Interviewer: This site on LolA, the outer membrane lipoprotein carrier protein of Gammaproteobacteria, mixes greasy side chains with charged ones across strands and loops. A binder has to cover the former without stranding the latter away from water or a partner.

The target sequence is MKKPIKNPSCLKLLLLLPVLLPANAAHAVDTEWKVMQRMQSDTAVRIAYRETRILELIDQPWQGSGYLYSLAPDLMIKEQLQPERVLMGIKGDRMLYFDPVNNLRHRGELDAANPLSLHIAFFNALVNADVALLHRVYRVDFDAREQDWLMTLKPRRGDRSGLTVVISGQPGQQAERIEIRQADGDFSEFLLRKDAEGEAIETEVNRLYKELQGN

The starting minibinder, 90 residues long, is MIEIEEDDDLSLYIIDLLREYRQAVKEAAPNSENEEEFEEKKRKVKKKMMDKLERIVKNKYKDEDEEEMKEKYEEYRKILEDLIKKWEDD

In silico complex, binder last:
Amino acid sequence: MKKPIKNPSCLKLLLLLPVLLPANAAHAVDTEWKVMQRMQSDTAVRIAYRETRILELIDQPWQGSGYLYSLAPDLMIKEQLQPERVLMGIKGDRMLYFDPVNNLRHRGELDAANPLSLHIAFFNALVNADVALLHRVYRVDFDAREQDWLMTLKPRRGDRSGLTVVISGQPGQQAERIEIRQADGDFSEFLLRKDAEGEAIETEVNRLYKELQGN
Amino acid sequence: MIEIEEDDDLSLYIIDLLREYRQAVKEAAPNSENEEEFEEKKRKVKKKMMDKLERIVKNKYKDEDEEEMKEKYEEYRKILEDLIKKWEDD
């Protein structure tokens, strides 16, 4: 008695659904490129932030909050709303500062030898998804871990403060945390949440930029 | 209008130091029992701030001779002192 069974095409089709081994490792391994791609936007973006600072002169941790704005290709605005309103902006290599409460204004250029310039350039690079700027100013190390990803930045040149910036997020997610450390013990932490985007935000960014310019 | 002049290399650091000083003074006031204690706390905070400024200036100008570096430090110290005075007078 002969068994006339041949493997049908359906069985071969089932075998053509191979599981890549390991299947978990085949998913969603974050890279620096993937993170920066997720930060991209065709429109203006508003990111809510909360900031905690531990500073040499202050006995208590300092707390602040506000918004980070981006408008491609090269405009970033940080609007602190708490404890007092303060504006800071980067347009290309230009830097603008306005404290309306104390009527204090400054205009300048970013200089990689200035420690404060190195503390703010990564904000512009991150919120504008500017990979070229990021690597021009910093050495970048990326580590994809099971629970999160980390992007560690150290200045290429000119830093005497021992600056280290660590940007992190959940696997497959945008940046949600920034830690800023110096060798002298100064520390800042930013918690980020994308809040809004689009044409209304672009109008808001342009209005804030005019205020920073003094117009 | 308070506007910080030219030297862009340290202007943001001066602004940040001023903000830090103002916060420290605001914290010291409720934690002082009298005016004498408050003024002593302010003096100590100002000294720490100026020491921090000196470290930054020394790092920026370390390739210059000591006299030029000291001259730069005094320039920035005066700017910061003037900004503090304006803030305290308001």
């Amino acid at each position: 008695m002969k068994k006339p069974i041949k493997n049908p095409s359906c069985l071969k089709l089932l075998l053509l659904l191979p599981v890549l081994l390991p299947a978990n490792a085949a998913h969603a391994v974050d890279t620096e490129w993937k993170v920066m791609q997720r930060m991209q936007s065709d429109t203006a973006v508003r990111i809510a932030y909360r900031e905690t600072r531990i500073l040499e002169l202050i006995d208590q941790p300092w707390q602040g909050s506000g918004y980070l704005y981006s408008l491609a290709p090269d405009l970033m605005i940080k609007e602190q709303l708490q404890p007092e309103r303060v504006l800071m902006g980067i347009k290309g290599d230009r830097m603008l500062y306005f404290d309306p409460v104390n009527n204090l204004r400054h205009r300048g250029e970013l200089d990689a030898a200035n420690p404060l310039s190195l503390h703010i350039a990564f904000f512009n690079a991150l919120v504008n998804a500017d990979v070229a700027l990021l690597h021009r100013v910093y050495r970048v190390d990326f580590d994809a871990r099971e629970q999160d990803w980390l992007m560690t930045l150290k200045p290429r040149r000119g830093d005497r403060s021992g600056l280290t910036v660590v940007i992190s997020g959940q696997p497959g997610q945008q940046a949600e945390r920034i830690e800023i450390r110096q060798a002298d013990g100064d520390f800042s932490e930013f918690l980020l949440r994308k809040d809004a985007e689009g044409e209304a935000i672009e109008t808001e960014v342009n209005r804030l930029y005019k205020e920073l310019q003094g117009n | 209008m308070i506007e910080i002049e030219e030297d862009d290399d340290l202007s943001l650091y001066i602004i940040d130091l001023l903000r830090e000083y103002r916060q420290a003074v605001k914290e010291a006031a409720p934690n002082s029992e009298n005016e004498e204690e408050f003024e002593e706390k302010k003096r100590k905070v100002k000294k720490k701030m100026m020491d921090k400024l000196e470290r930054i200036v020394k790092n920026k100008y370390k390739d210059e001779d000591e006299e030029e570096m000291k001259e730069k430090y005094e320039e920035y110290r005066k700017i910061l002192e003037d900004l503090i005075k304006k803030w305290e007078d308001d």

What are your answers based on?

Designer: Every structure and effect here is a computed prediction, and none comes from a binding measurement. Each variant changes the binder and is compared with the parent sequence, meaning the best design so far. In the starting model, the binder meets the target with its N-terminal loop and its first two helices.

Interviewer: Is it true that D16→L would leave binding unaffected?

Designer: No, binding is predicted to drop. In helix 1, D16 forms a salt bridge with target R53 and rests against target L116. Leucine keeps the L116 contact and reaches target Y97, but cannot pair with arginine. Hydrogen bonds from binder I2 and E20 to the target backbone are also lost. The added greasy contact apparently does not repay the polar losses, so aspartate stays.

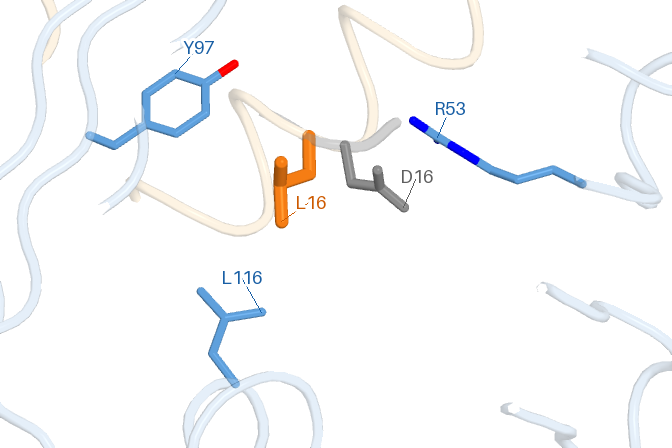
D16→L beside target R53, Y97 and L116, with the old side chain gray, the new one orange and target residues blue. Dashes in these pictures mark polar contacts in a single prediction; a bond that most other predictions lack is treated as absent in the text.

Interviewer: Would you expect I15→Y + R19→M + E20→D to help the binder engage the target?

Designer: No, it is predicted to hinder engagement severely. In the parent's first helix, I15 lies against target Y97, L104 and H106, R19 hydrogen-bonds to target Q80, and E20 bonds to the backbone of target E56 and L57. The variant has no reliable placement. Tyrosine may crowd its site, methionine cannot replace arginine's hydrogen bonding, and aspartate may fall short, but I cannot separate their effects.

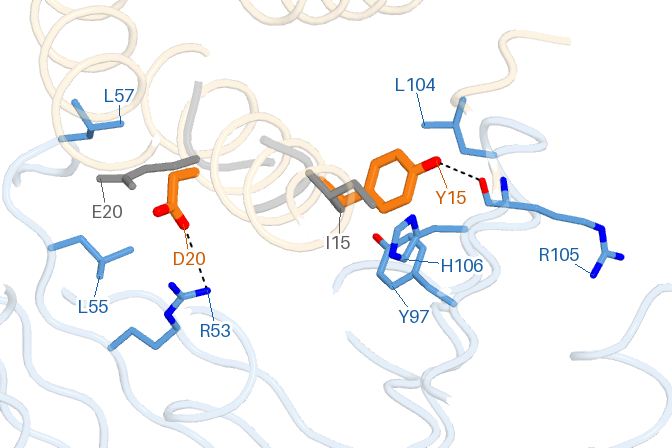
I15→Y and E20→D, with target residues including L55, L57, Y97 and H106.

Interviewer: Is R22→M bad news for binding?

Designer: No, the prediction is neither good nor bad. Helix 1 loses the salt bridge from R22 to target D99, and methionine touches target N102 instead. Binder R19 leaves target Q80 to pair with D99, which may compensate. The parent sequence stays as it is.

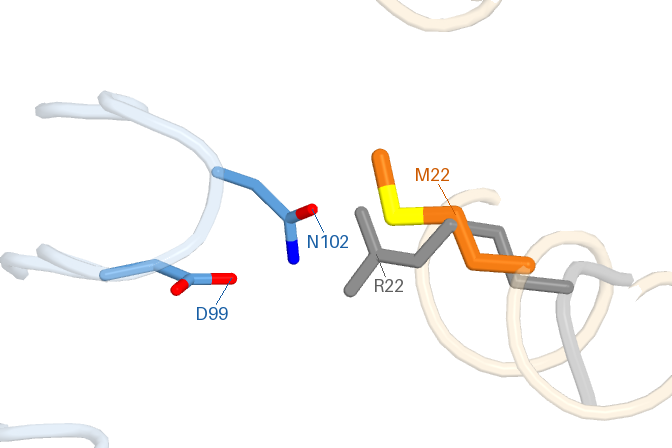
R22→M near target D99 and N102.

Interviewer: Is M1→P + R19→P + Q23→K worth synthesizing if my goal is tighter binding?

Designer: No, it is predicted to bind far worse. In the parent, M1 touches target N103, R19 bonds to target Q80, and Q23 lies against target I58 and W62. No dependable complex emerges for the variant. Proline within helix 1 is a natural suspect, since it lacks the backbone hydrogen a helix uses, though the other changes could contribute.

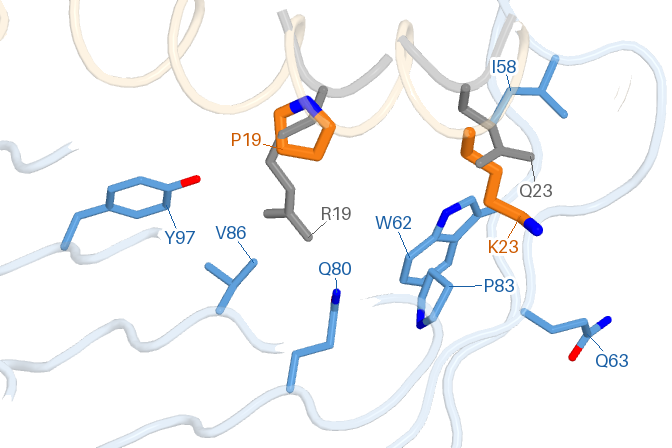
R19→P and Q23→K, with target residues including I58, W62, Q80 and Y97.

Interviewer: True or false: with D8→I + S11→H + D16→Y, the binder no longer binds as well as the parent sequence.

Designer: True, predicted binding is much weaker. The parent's loop residue D8 only grazes target H106, while S11 in helix 1 sits against it. The variant's position is too uncertain to describe new contacts. Tyrosine cannot keep the salt bridge from D16 to target R53, and histidine may crowd H106, but neither explanation is isolated here.

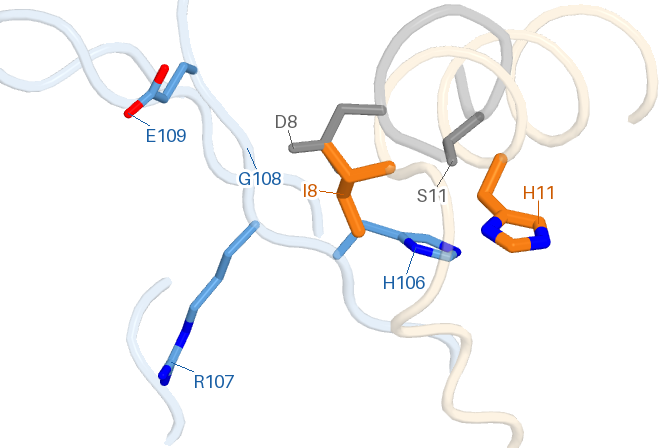
D8→I and S11→H beside target H106, R107, G108 and E109.

Interviewer: Assess whether R22→K + K48→L + R55→K damages binding.

Designer: It does; modelled binding suffers greatly. Binder R22 and R55 originally pair with target D99 and E56, respectively, and K48 leans on target L57. Both new lysines preserve charge, but with less reach and fewer hydrogen-bonding options, while leucine removes a charge. Without a trustworthy arrangement for the variant, the cause stays open.

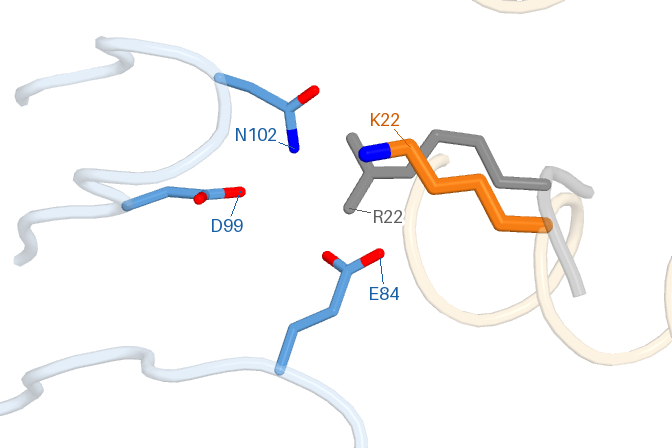
R22→K near target E84, D99 and N102.

Interviewer: Is it true that I4→L + R19→Q + K48→M would leave binding unaffected?

Designer: No, binding is expected to fall. In the parent, I4 in the N-terminal loop touches target L104, R19 bonds to target Q80, and K48 meets target L57. The replacements could make similar contacts in principle, yet the variant has no convincing placement. Removing two positive charges might matter, but that is only an inference.

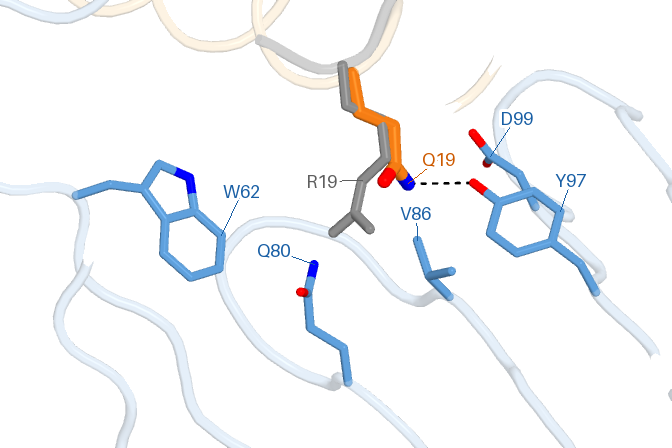
R19→Q among target W62, Q80, V86, Y97 and D99.

Interviewer: Would you expect K52→R to help engagement?

Designer: No, the prediction is that it hinders engagement badly. K52 in helix 2 forms a salt bridge with target D186, and with arginine the binder cannot be placed reliably. Since the charge is unchanged, I infer that lysine's size or geometry suits this spot better than a broad guanidinium group.

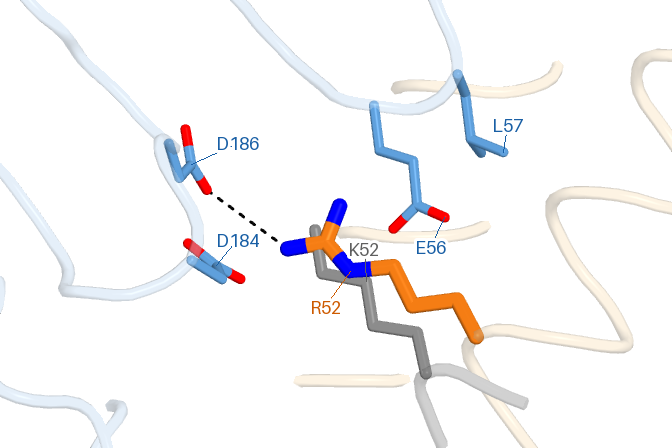
K52→R near target E56, L57, D184 and D186.

Interviewer: Is K48→R bad news for binding?

Designer: Yes, it is predicted to weaken binding. At this helix 2 position, lysine and arginine both rest against target L57, so the contacts do not explain the loss.

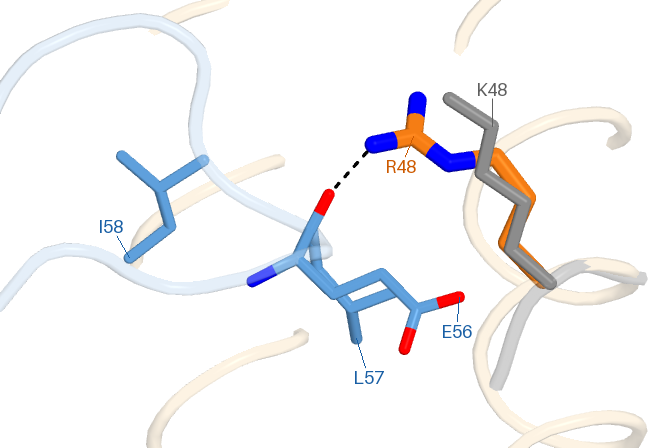
K48→R beside target E56, L57 and I58.

Interviewer: Is R19→A + E27→A + M49→I worth making for tighter binding?

Designer: No, its computed binding is far worse. The parent's R19 bonds to target Q80, E27 skims the target loop from I58 to Q60, and M49 covers target L57. The alanines strip polar groups from helix 1, and branched isoleucine may fit helix 2 differently from flexible methionine. The variant's contacts are uncertain, and no single change can take the blame.

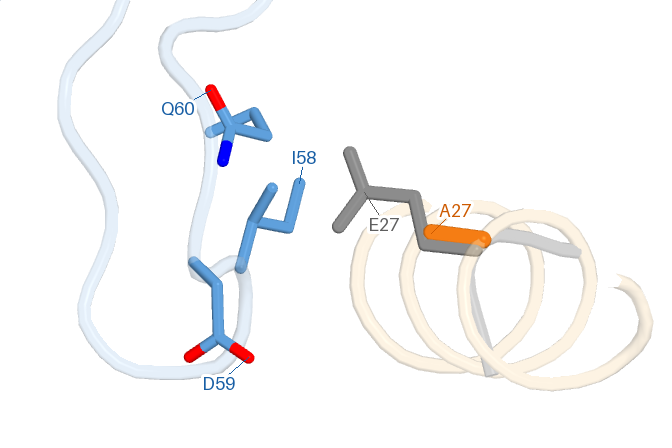
E27→A near target I58, D59 and Q60, with the variant laid onto the parent's pose.

Interviewer: True or false: with R55→K alone, the binder no longer binds as well as the parent sequence.

Designer: True, it is predicted to bind much less well. R55 in helix 2 pairs with target E56, and the lysine version finds no dependable position. Arginine's reach or forked hydrogen bonding probably matters. This change could suffice to explain the earlier loss with R22→K + K48→L + R55→K, though that does not clear the other two.

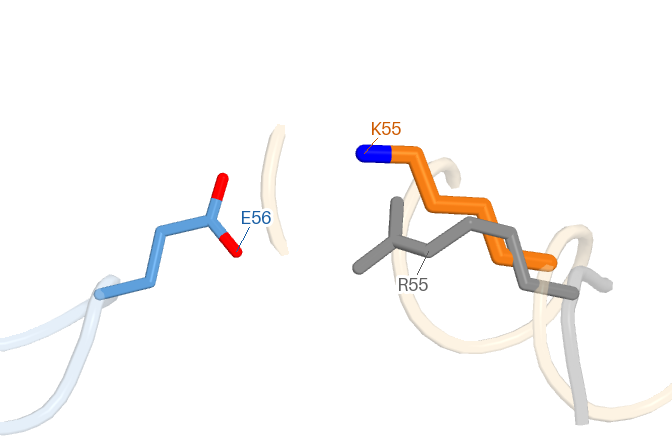
R55→K beside target E56.

Interviewer: Assess whether Q23→E damages binding.

Designer: It doesn't; predicted binding improves. Glutamate lies against target I58 and W62, just as glutamine does. One turn along helix 1, however, E27 now touches target D59 and Q60 and hydrogen-bonds to the Q60 backbone. A nearly identical shape with a new charge may seat this part of the helix better. Q23→E enters the parent sequence.

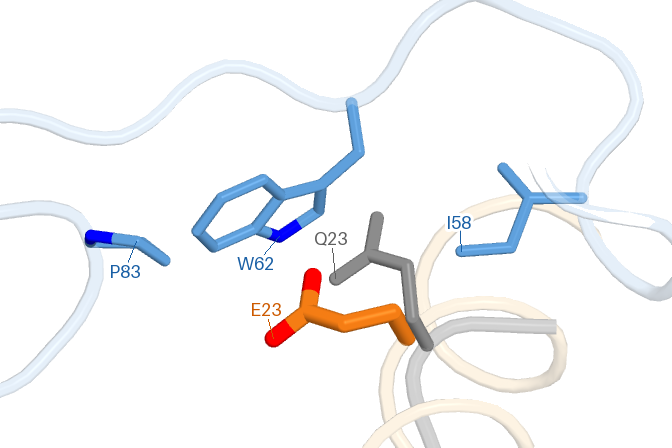
Q23→E beside target I58, W62 and P83.

Interviewer: Is it true that E6→R would leave binding unaffected?

Designer: Yes, it is essentially unaffected in the prediction. Loop residue E6 pairs with target R94 and lies against target R107, whereas arginine only brushes target H106 and R107. New salt bridges from binder E5 to target R107 and binder K60 to target D111 may offset the loss. The change is not carried forward.

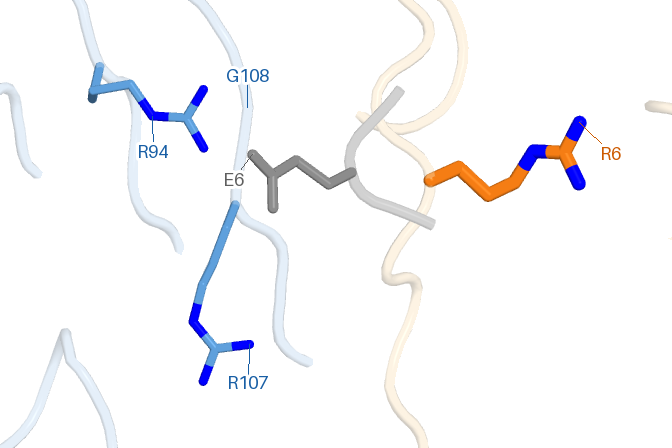
E6→R near target R94, R107 and G108.

Interviewer: Would you expect E27→V to help engagement?

Designer: No, it is expected to hinder engagement greatly. Although E27 sits near the like charge of target D59, it hydrogen-bonds to the backbone of target D59 and Q60. Valine merely touches Q60, and binder L12 and Y13 lose contact with target N114. Those hydrogen bonds seem worth more than relief from the repulsion.

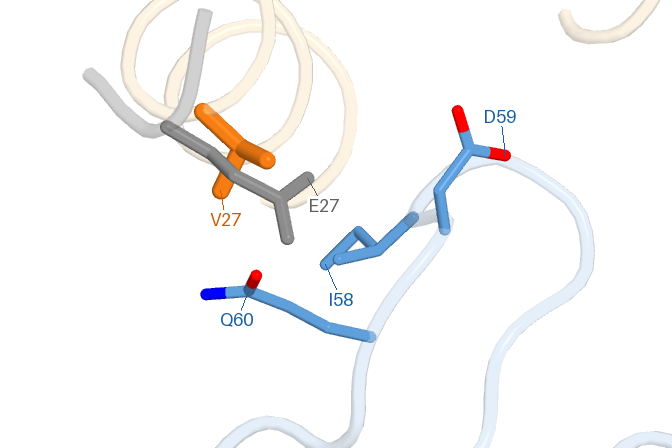
E27→V beside target I58, D59 and Q60.

Interviewer: Is L12→F bad news for binding?

Designer: No, the prediction is good news. Early in helix 1, leucine touches target M95, H106 and N114. Phenylalanine keeps M95 and H106 and trades N114 for target R107, G108 and L116. Its broad ring probably covers this strand surface more fully. Nearby, binder S11 gains a hydrogen bond to target H106, and binder I4 shifts from target L104 to H106. L12→F joins Q23→E in the parent sequence.

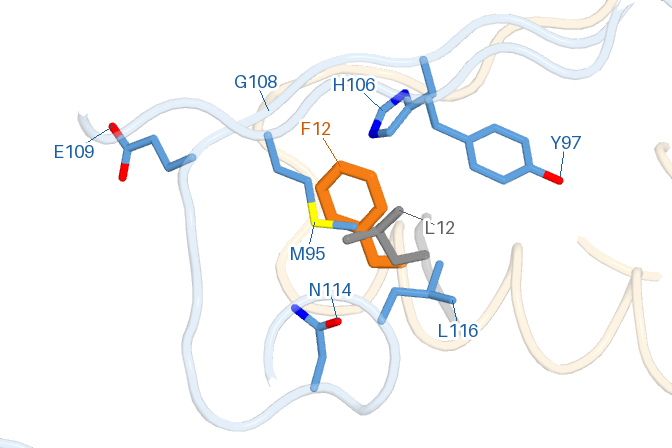
L12→F among target residues including M95, H106, G108 and L116.

Interviewer: Is D9→H + F12→L + Y13→T worth synthesizing for tighter binding?

Designer: No, it is predicted to bind worse. Binder D9 hardly reaches target D111, and histidine finds no lasting partner. Leucine gives up the ring's contacts with target R107, G108 and L116, meeting target N114 and S117 instead. Binder Y13 bonds to the backbone of target A113 and covers target N114 and P115, while threonine only grazes N114. Undoing L12→F plausibly contributes, and losing the tyrosine may add to it.

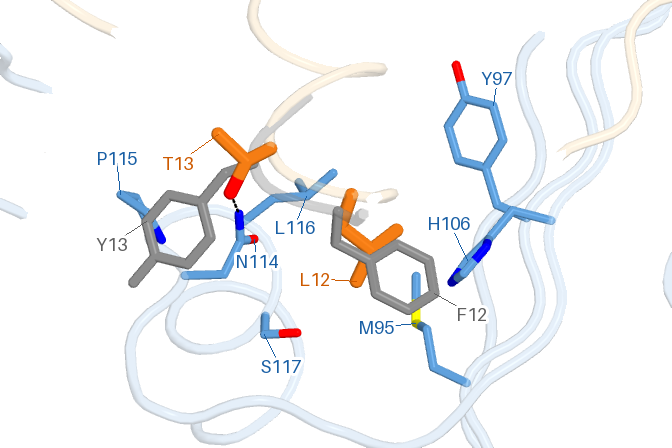
F12→L and Y13→T, with target residues including M95, H106, N114 and P115.

Interviewer: True or false: with S11→G + V25→A + K62→P, the binder no longer binds as well as the parent sequence.

Designer: False; it is predicted to bind better. Glycine gives up serine's hydrogen bond to target H106. Position 25 in helix 1 has no consistent target contact either way, and proline loses the faint contact of loop residue K62 with target G158 and D159.

Meanwhile, the binder's N-terminal loop changes its grip. Its I2 and I4 lose backbone hydrogen bonds, while its D7 gains a salt bridge with target R94 and hydrogen bonds to the backbone of target R107 and E109. Glycine's flexibility might permit that shift, but no change can be credited alone. All three are kept.

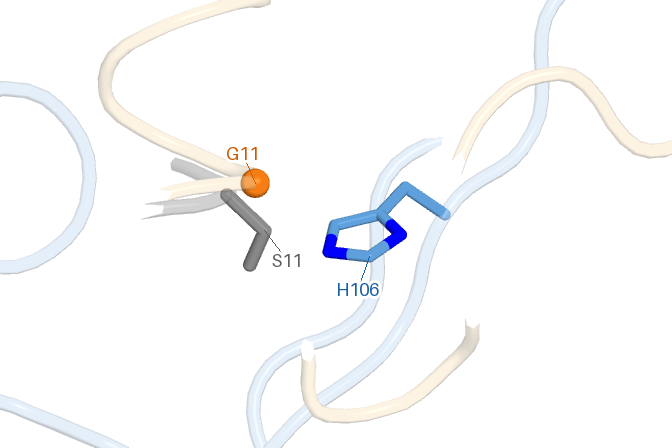
S11→G beside target H106.

Interviewer: Which design comes out best overall?

Designer: The one carrying S11→G + L12→F + Q23→E + V25→A + K62→P. It is predicted to bind far better than the start, with a confidently modelled interface.

Its sequence is MIEIEEDDDLGFYIIDLLREYREAAKEAAPNSENEEEFEEKKRKVKKKMMDKLERIVKNKYPDEDEEEMKEKYEEYRKILEDLIKKWEDD

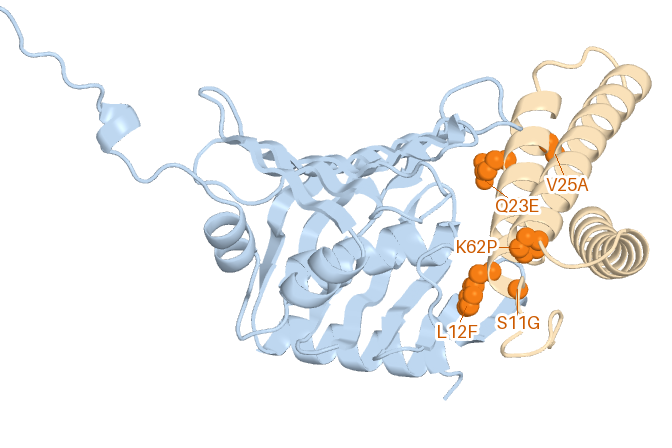
The final complex, with the target pale blue, the binder pale orange and side chains that differ from the start as orange spheres.

Interviewer: What does this target want from a binder?

Designer: Along the binder's first helix, the predictions favor an aromatic F12 over target M95, H106 and L116, with Y13 and I15 covering the neighboring surface. They also favor acidic side chains: D16 for target R53, E23 beside target W62, and E20 and E27 for the backbone of the target loop from E56 to Q60. Binder R19 is prudent to keep, although the evidence for it, as for Y13, I15 and E20, comes only from contacts and combined changes. The same caution applies to G11, A25 and P62, which are favored as a group.

In helix 2, the predictions favor lysine at 48 against target L57, lysine at 52 for target D186, and arginine at 55 for target E56. Binder positions 6 and 22 look more forgiving, perhaps because other salt bridges can compensate. The predictions argue against replacing D16 or E27 with greasy side chains, and against treating lysine and arginine as interchangeable at the helix 2 contacts.